An antibody Fv against the sporulation protein YqfC

An arginine stands out at this site, a long, charged side chain on a strand rich in isoleucine. The target is sporulation protein YqfC from a Syntrophomonadaceae bacterium, possibly just one domain of it. All structures and binding effects here are computed, not measured at the bench.

Target: MPRNPGDKIEKLMGDMLDLPKDLVLELPRLIIIGNKELYLQNHKGIIDYSHELIRINLVRGYLEVQGESLQIRTIIPDEITIAGKISGVKFIE

Starting Fv: VH: QVQLQESGPGLVKPSETLSLTCSVSGGSINSNVWTWIRQPPGKGLEWVGYIISGGFTLYNPSLKSRITISVAPSKNHFSLELTSMTAADTAVYYCARGPDSSPFSLAYWGQGTLVTVSS VL: DIVMTQSPVSLPVTPGEPASISCNSSQSLLGFDDDNLLDWYLQKPGQSPKLMIYLASNRAFGVPDRFSGSGSGTDFTLKISRVEAEDVGVYYCMQEIDPPLTFGPGTRVDIK

Co-folded model of the target and the binder:
């Protein structure tokens, strides 16, 4: 498995699979795997972090992730990965 | 390669405020988790607190009312202020961060700076 | 707060011998995806701490394969298969599951 979150996304998508529908570099790209892992690209930083709630700034508004046992697994300049029992994901403007 | 270096006064009078700065090179202060740890001479390690990209801070409850951790993005620094210093606060102060793939596993440490509180 | 304990307090060793250090937590360190959120640090005399093992069993970059970590839940072990002179110092475990992040009291490893 690749170590960078960006490499993981490319590998999960495969060689000829659909690219993300949004190719605009400034827009957030969100991938959720089941209700257990969340990958967010083009974020603008963490606002709040707890095991029950994570809020992440976006170019417009923020993303709110609700759940249980939420843990930030990686943070790189343009990508965050979160693991846990995800119960809700909301874009707030 | 990420490098961290603490700077600040080595001597602080009782009741005064400690102000330390951690200079960061080889990485942006605007990402990852940036942590302060302290170690009284001859004793163990104590987590002081951290700041996460975006400005979220979390502090050790035993020190919470006295701590402020902040970033200076233009200088690629982060800072610790600790108010109302006492002899119990004499320690080596370290700044640290983890690698991208495990941001709370502190792989990068500064050299540490000894802060002595003396009357 | 999660209380971390370590044993032994002091561990004199002869180079070439194995060494084993225990760390116990007052609460389970098992995370959501079955990772154990425990890290090990070595502080050599006069130096900053160095990350040796993260998430209970992963060797940090540049750490020799004679170091290994194991355990789950509340009981963890750091092993050195053959101690070398450069391995002396104080070993600390740290939990990263719940703030405040807390360290064990340390185990001093010295050449006998």
């Amino acid at each position: 498995m690749p170590r960078n979150p960006g490499d993981k996304i490319e590998k999960l998508m495969g060689d000829m699979l659909d690219l993300p529908k949004d190719l605009v570099l400034e827009l957030p790209r969100l991938i959720i795997i089941g209700n257990k892992e969340l990958y967010l690209q083009n974020h603008k930083g963490i606002i709040d972090y707890s095991h029950e709630l994570i809020r992440i700034n976006l170019v417009r508004g923020y993303l709110e992730v609700q759940g249980e046992s939420l843990q930030i697994r990686t943070i790189i300049p343009d990508e965050i990965t979160i693991a846990g029992k995800i119960s809700g994901v909301k874009f707030i403007e | 390669q990420v490098q961290l270096q603490e700077s600040g006064p080595g001597l602080v009078k009782p009741s005064e405020t400690l102000s330390l700065t951690c200079s960061v090179s080889g990485g942006s202060i605007n990402s990852n988790v940036w942590t302060w740890i302290r170690q009284p001479p001859g004793k163990g390690l104590e987590w002081v607190g951290y700041i996460i990209s975006g400005g979220f801070t979390l502090y050790n409850p035993s020190l919470k009312s006295r701590i402020t951790i902040s970033v200076a993005p233009s200088k690629n620094h982060f800072s610790l202020e600790l108010t109302s210093m006492t002899a119990a606060d004499t320690a080596v102060y370290y700044c640290a961060r983890g690698p991208d793939s495990s941001p709370f596993s502190l792989a990068y440490w500064g050299q540490g700076t000894l802060v002595t509180v003396s009357s | 707060d999660i209380v971390m304990t370590q044993s032994p307090v002091s561990l004199p060793v002869t180079p070439g011998e194995p060494a084993s250090i225990s760390c116990n937590s007052s609460q389970s360190l098992l995370g959501f995806d079955d990772d154990n959120l425990l890290d090990w640090y070595l502080q050599k005399p006069g130096q900053s701490p160095k990350l040796m093992i993260y998430l209970a069993s992963n060797r940090a970059f540049g750490v020799p394969d004679r170091f290994s970590g194991s355990g789950s839940g509340t009981d963890f072990t750091l092993k050195i298969s053959r101690v070398e002179a450069e391995d002396v110092g104080v070993y600390y475990c740290m939990q990263e599951i719940d703030p405040p992040l807390t360290f064990g009291p340390g185990t001093r490893v010295d050449i006998k």

H: and L: mark the binder's heavy and light chains, numbered sequentially, and unprefixed residues are the target's. Initially, CDR-H2 lies along I46 to Y49, CDR-H3 runs beside R73 to I76, CDR-L1 forms a salt bridge with R73, and CDR-L3 reaches H51. Each mutant is made from the best design so far, the incumbent, and compared with it.

We begin in CDR-H3 with H:S101Q+H:P103H. The serine grazes R73 and T74, and the proline rests on I75. I'd call this a predicted loser for binding. No reliable pose emerges; the larger side chains may crowd the strand, but I can't separate their effects.

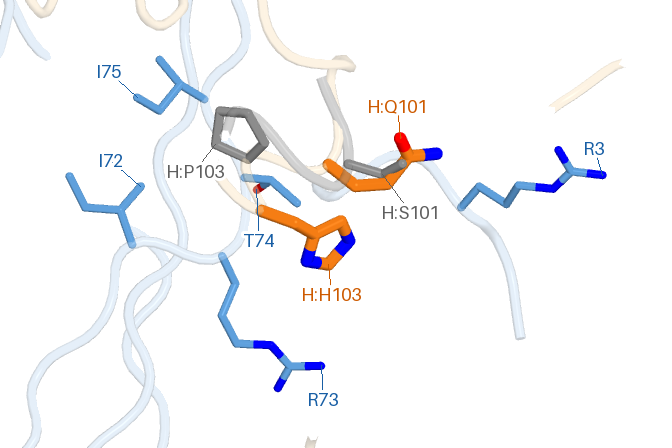
H:S101Q+H:P103H overlaid on the earlier pose near R73, T74 and I75, with old side chains gray, new ones orange and target residues blue. Each close-up shows one of several predicted models, with close polar atoms joined by dashes; some don't hold up in repeat predictions, and the text doesn't count them.

H:I52S+H:S102D changes an isoleucine packed against I46 and a serine that brushes R73. Benchmarked against the incumbent, it ranks far lower for predicted binding. The complex cannot be modelled confidently. Serine plausibly gives up hydrophobic contact, and an aspartate near R73 is no guarantee of a salt bridge.

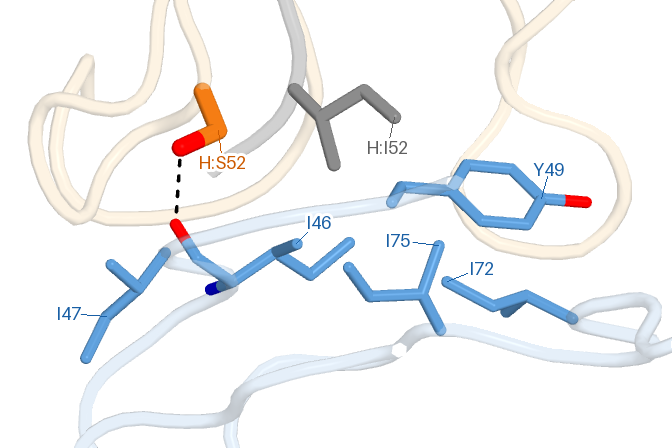
H:I52S beside I46, Y49 and I72.

In H:G54S+H:S101R, the glycine lightly touches G45 and I46, and the serine R73 and T74. This mutant is predicted to bind about as well as the incumbent. H:S54 packs against G45 and I46 and hydrogen-bonds to the I46 backbone, while H:R101 lies on T74. However, H:S53 loses its backbone bond to I46 and H:F56 leaves I47, so gains and losses may cancel.

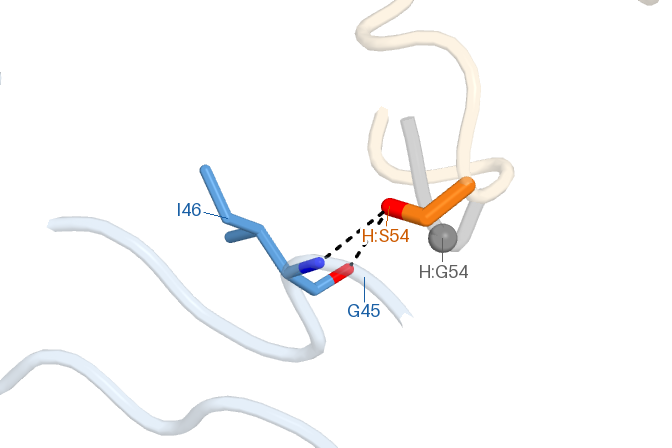
H:G54S beside G45 and I46.

H:P103I+L:F32D replaces the proline on I75 and the CDR-L1 phenylalanine that covers K36, S69, G84 and K85. In the model, the pair strongly disfavors complex formation. With no trustworthy pose, I can only suggest that a carboxylate substitutes poorly for a ring, even among lysines, or that isoleucine is too bulky.

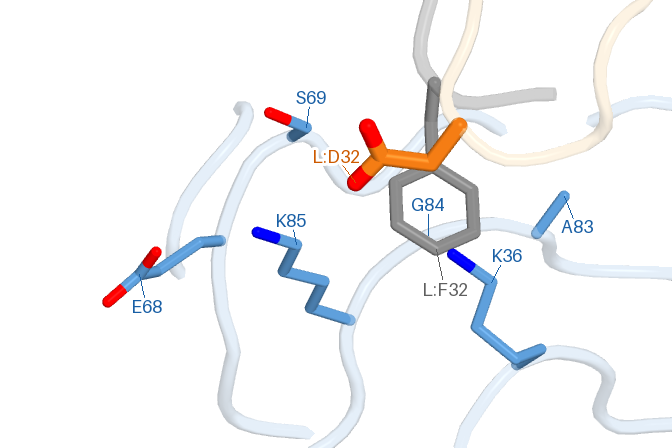
L:F32D near K36, S69, G84 and K85.

H:I52V+H:F56L alters the CDR-H2 residues lying on I46 and on I47, D48 and Y49, respectively. The mutant is predicted to underperform the incumbent badly. Its placement is uncertain. Both replacements stay hydrophobic but shrink, perhaps leaving this surface poorly covered.

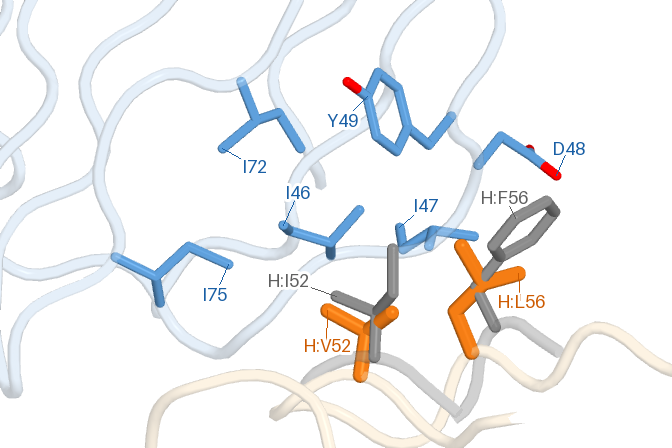
H:I52V+H:F56L beside I46, I47, D48 and Y49.

H:N32Y+H:I52L takes a CDR-H1 asparagine that just reaches I75, along with the isoleucine on I46. I'd call this a predicted winner, and it becomes the incumbent. H:Y32 packs against P77, H:L52 reaches Y49 as well as I46, and the backbone bond to I46 passes from H:S53 to H:G54. Broader nonpolar contact is the likely reason, though the credit belongs to the pair.

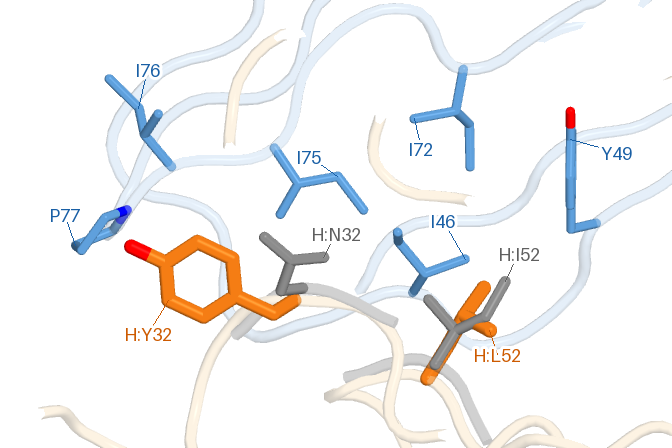
H:N32Y+H:I52L with I46, Y49, I75, I76 and P77.

H:S102I changes only the serine that skims R73. It ranks far below the incumbent for predicted binding. No dependable pose is found. Since the mutant with aspartate here also fell sharply, I suspect this position needs a small, neutral residue.

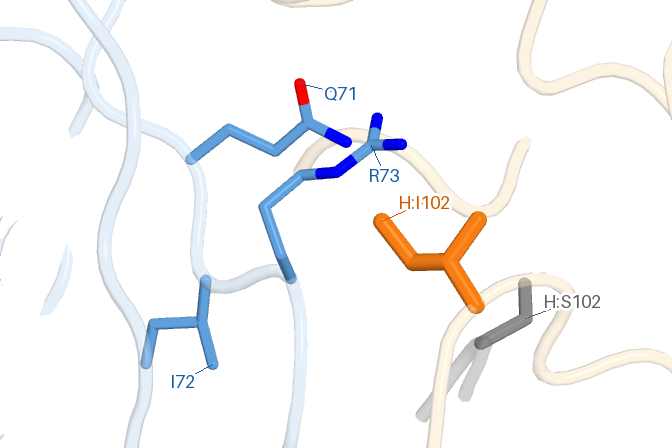
H:S102I near Q71, I72 and R73.

H:G54E+L:F32W replaces the glycine now bonded to the I46 backbone and the phenylalanine against K36, S69 and A83 to K85. This is predicted to be a much weaker binder than the incumbent. The model settles on no clear arrangement. Glutamate may suit the loop poorly, or the indole may be too large for its patch.

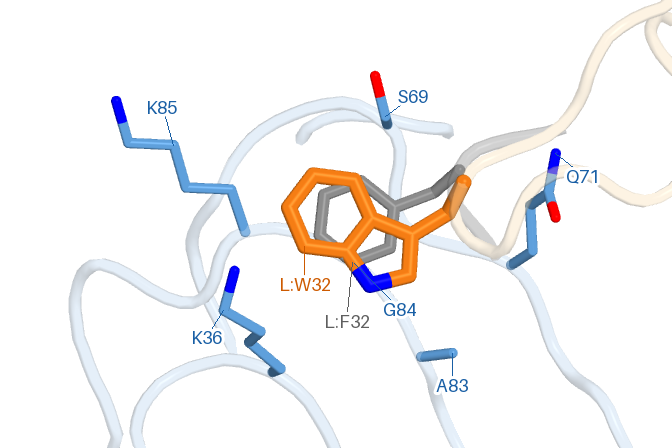
L:F32W near K36, S69, A83, G84 and K85.

H:G54P+L:L37Y changes that same glycine and a CDR-L1 leucine at the fringe of Q71 and R73. Relative to the incumbent, it seems to disfavor the modelled complex. L:Y37 packs against Q71, but H:P54 keeps no stable contact. Proline has no amide hydrogen and restricts the backbone, which could explain losing the bond to I46.

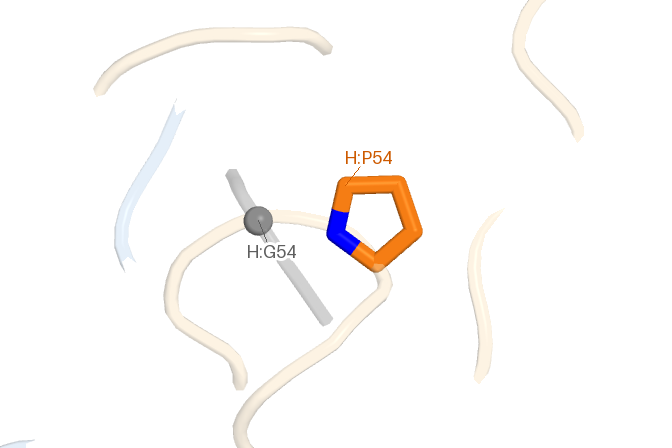
H:G54P, with the old binder overlaid on the new pose and no target residue near enough to draw.

H:D100N+L:F32D alters an aspartate resting against I76 and, again, the phenylalanine over K36 and A83 to K85. Predicted binding falls far short of the incumbent's. The pose is unresolved. Both mutants carrying L:F32D drop sharply, which casts suspicion on it without isolating it.

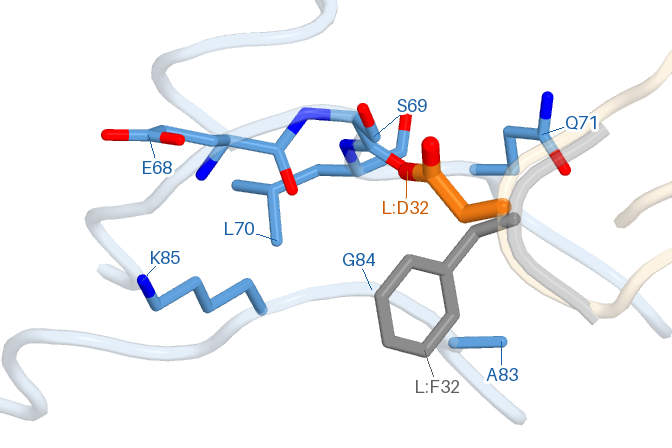
L:F32D overlaid on the earlier pose near S69, A83, G84 and K85.

H:F56H+H:P103A changes the ring on I47 to Y49 and the proline that now lies along R73 to I75. I'd call it a winner for predicted binding, and both replacements carry forward. H:H56 packs along I46 to D48 and hydrogen-bonds to the I47 backbone. H:A103 touches T74 and forms a backbone-to-backbone bond with R73, plausibly through the amide hydrogen that proline lacked.

Elsewhere, H:F104 gains I72, L:D33 gains A83, the I46 backbone bond returns from H:G54 to H:S53, and L:I97 loses its bond to H51. Better pairing with the target's backbone is my inference, without crediting either replacement alone.

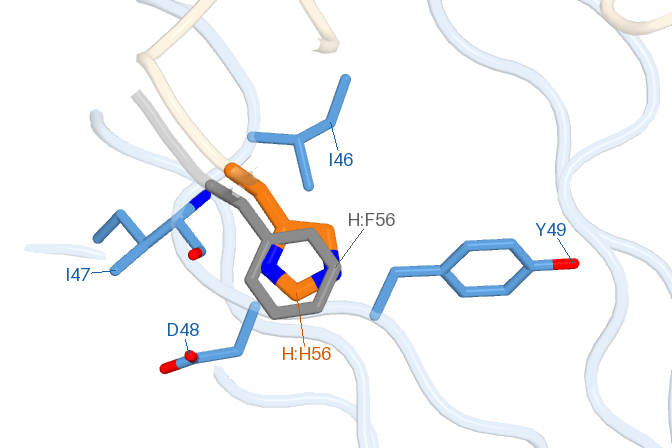
H:F56H beside I46, I47, D48 and Y49.

H:Y32N+L:D98Q reverts the tyrosine, now on I76 and P77, and changes the CDR-L3 aspartate hydrogen-bonded to H51. Against the incumbent, its predicted binding ranks far lower. H:N32 merely grazes I75, and L:Q98 hardly reaches H51. Contacts at both ends of the site fade together, and either loss could matter.

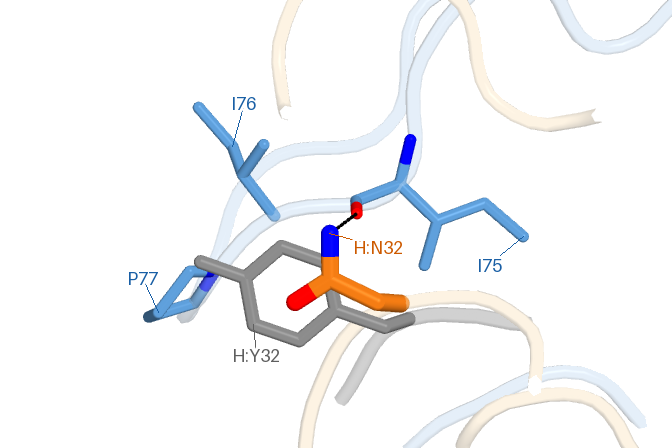
H:Y32N near I75, I76 and P77.

H:S101N replaces the serine at the edge of R73 and T74. The mutant is predicted to be a weaker binder than the incumbent. Asparagine makes the same glancing contacts, while H:H56 switches its hydrogen bond from the backbone of I47 to that of Y49. These contacts don't explain the decline.

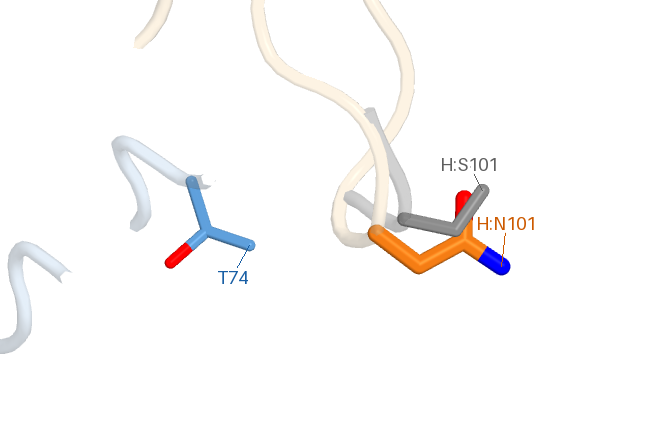
H:S101N beside T74.

H:A103W+H:F104W changes the alanine paired with R73 and touching T74, plus the phenylalanine against Y49 and I72. The computation has it strongly disfavoring complex formation. No convincing pose remains, probably because the indoles need more room than CDR-H3 has here.

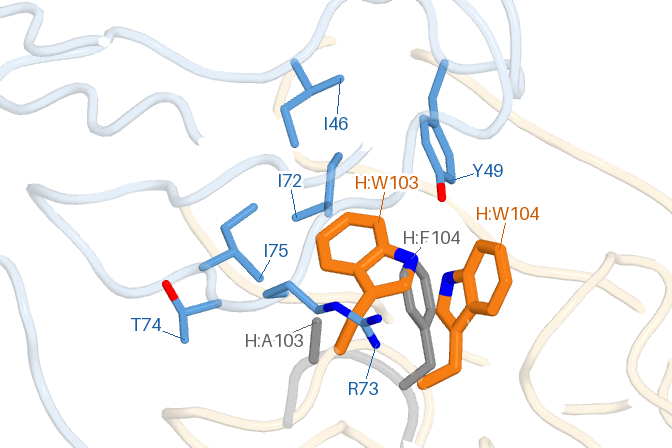
H:A103W+H:F104W near Y49, I72, R73, T74 and I75.

H:A103L changes that alanine on R73 and T74 by itself. It is predicted to underperform the incumbent by a wide margin. It cannot be placed with confidence either. Leucine retains the amide hydrogen, so bulk is the likely problem, consistent with the histidine, isoleucine and tryptophan mutants at this position.

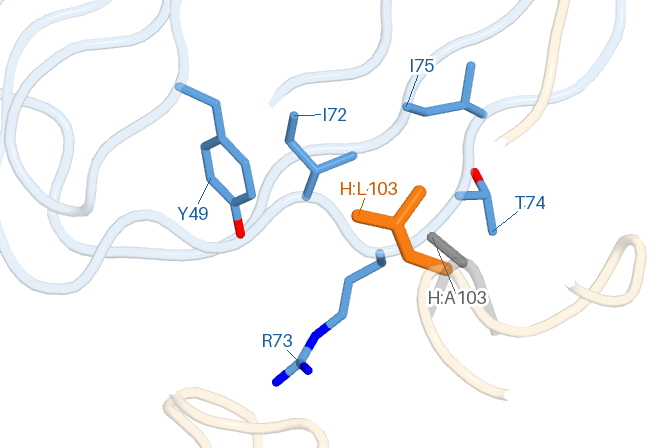
H:A103L near I72, R73, T74 and I75.

H:D100N+L:D33Q neutralizes the aspartate on I76 and the one that touches A83 and forms a salt bridge with R73. I'd call this a loser in the prediction. H:N100 stays on I76, L:Q33 keeps A83 and hydrogen-bonds to E37 and R73, and L:F32 gains contact with A83. Neutral hydrogen bonds may not repay the lost charge pairing, though H:D100N could contribute.

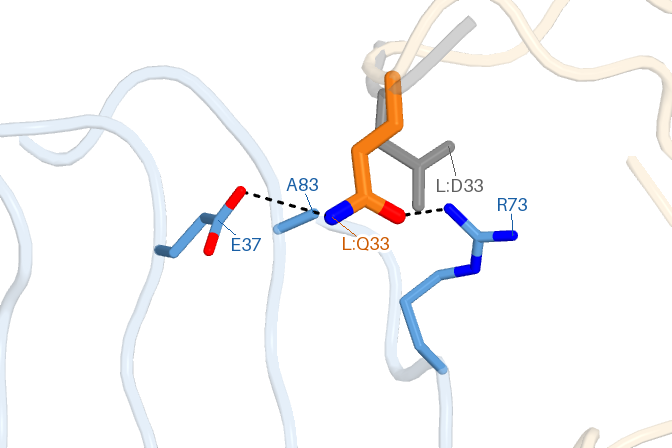
L:D33Q with E37, R73 and A83.

H:P99S replaces a CDR-H3 proline with no consistent target contact. It ranks above the incumbent for predicted binding and is kept. Serine makes no lasting contact either. H:H56 trades its bond to I47 for a backbone-to-backbone bond with I46, and H:F104 leaves I72. The contacts offer no clear explanation; removing proline may let the loop settle differently.

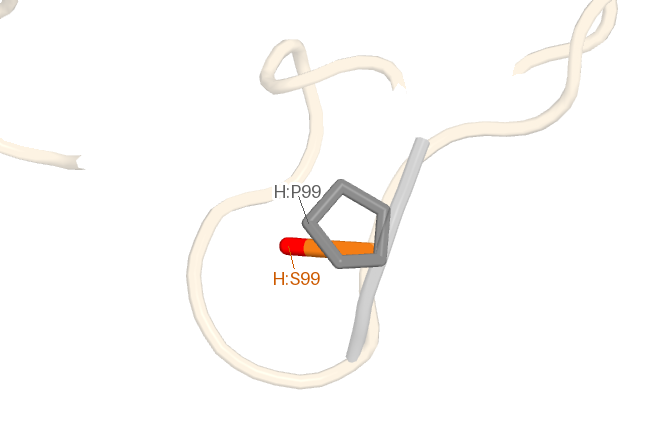
H:P99S, with no target residue near enough to draw.

The best design overall carries H:N32Y+H:I52L+H:F56H+H:P99S+H:P103A. Its predicted binding is far better than the starting Fv's, and its modelled interface is confident.

Final Fv: VH: QVQLQESGPGLVKPSETLSLTCSVSGGSINSYVWTWIRQPPGKGLEWVGYILSGGHTLYNPSLKSRITISVAPSKNHFSLELTSMTAADTAVYYCARGSDSSAFSLAYWGQGTLVTVSS VL: DIVMTQSPVSLPVTPGEPASISCNSSQSLLGFDDDNLLDWYLQKPGQSPKLMIYLASNRAFGVPDRFSGSGSGTDFTLKISRVEAEDVGVYYCMQEIDPPLTFGPGTRVDIK

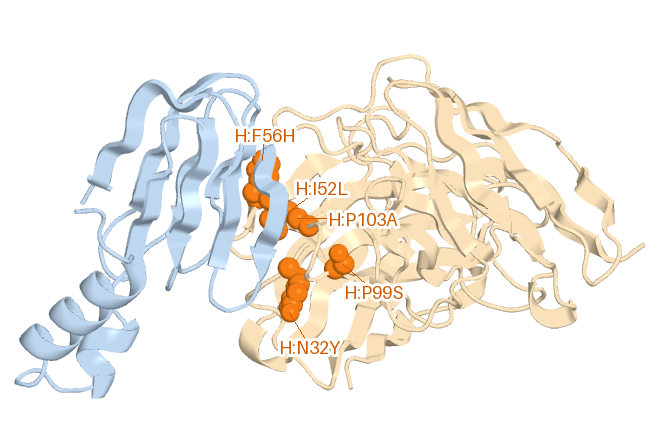
The final complex, with the target pale blue, the binder pale orange and side chains changed from the start as orange spheres.

The predictions favor a binder that combines backbone pairing with closely fitted side chains. Along I46 to Y49, that means leucine at H:52, histidine at H:56, phenylalanine at H:104, and backbone bonds to I46 from H:53 and H:56. I76 and P77 take a tyrosine at H:32, flanked by H:S31 and H:D100. Beside R73 to I75, small residues are preferred: alanine at H:103 for the backbone bond, and serines at H:99, H:101 and H:102. In the light chain, aspartates at L:33 and L:35 pair with R73, another at L:98 bonds to H51, and phenylalanine at L:32 covers K36, G84 and K85.

The clearest things to avoid in these predictions are bulk at H:102 and H:103 and asparagine at H:101. On the weaker evidence of paired replacements, they also argue against shrinking H:52, putting proline or glutamate at H:54, exchanging L:F32 for aspartate or tryptophan, and neutralizing the aspartates that meet R73 and H51.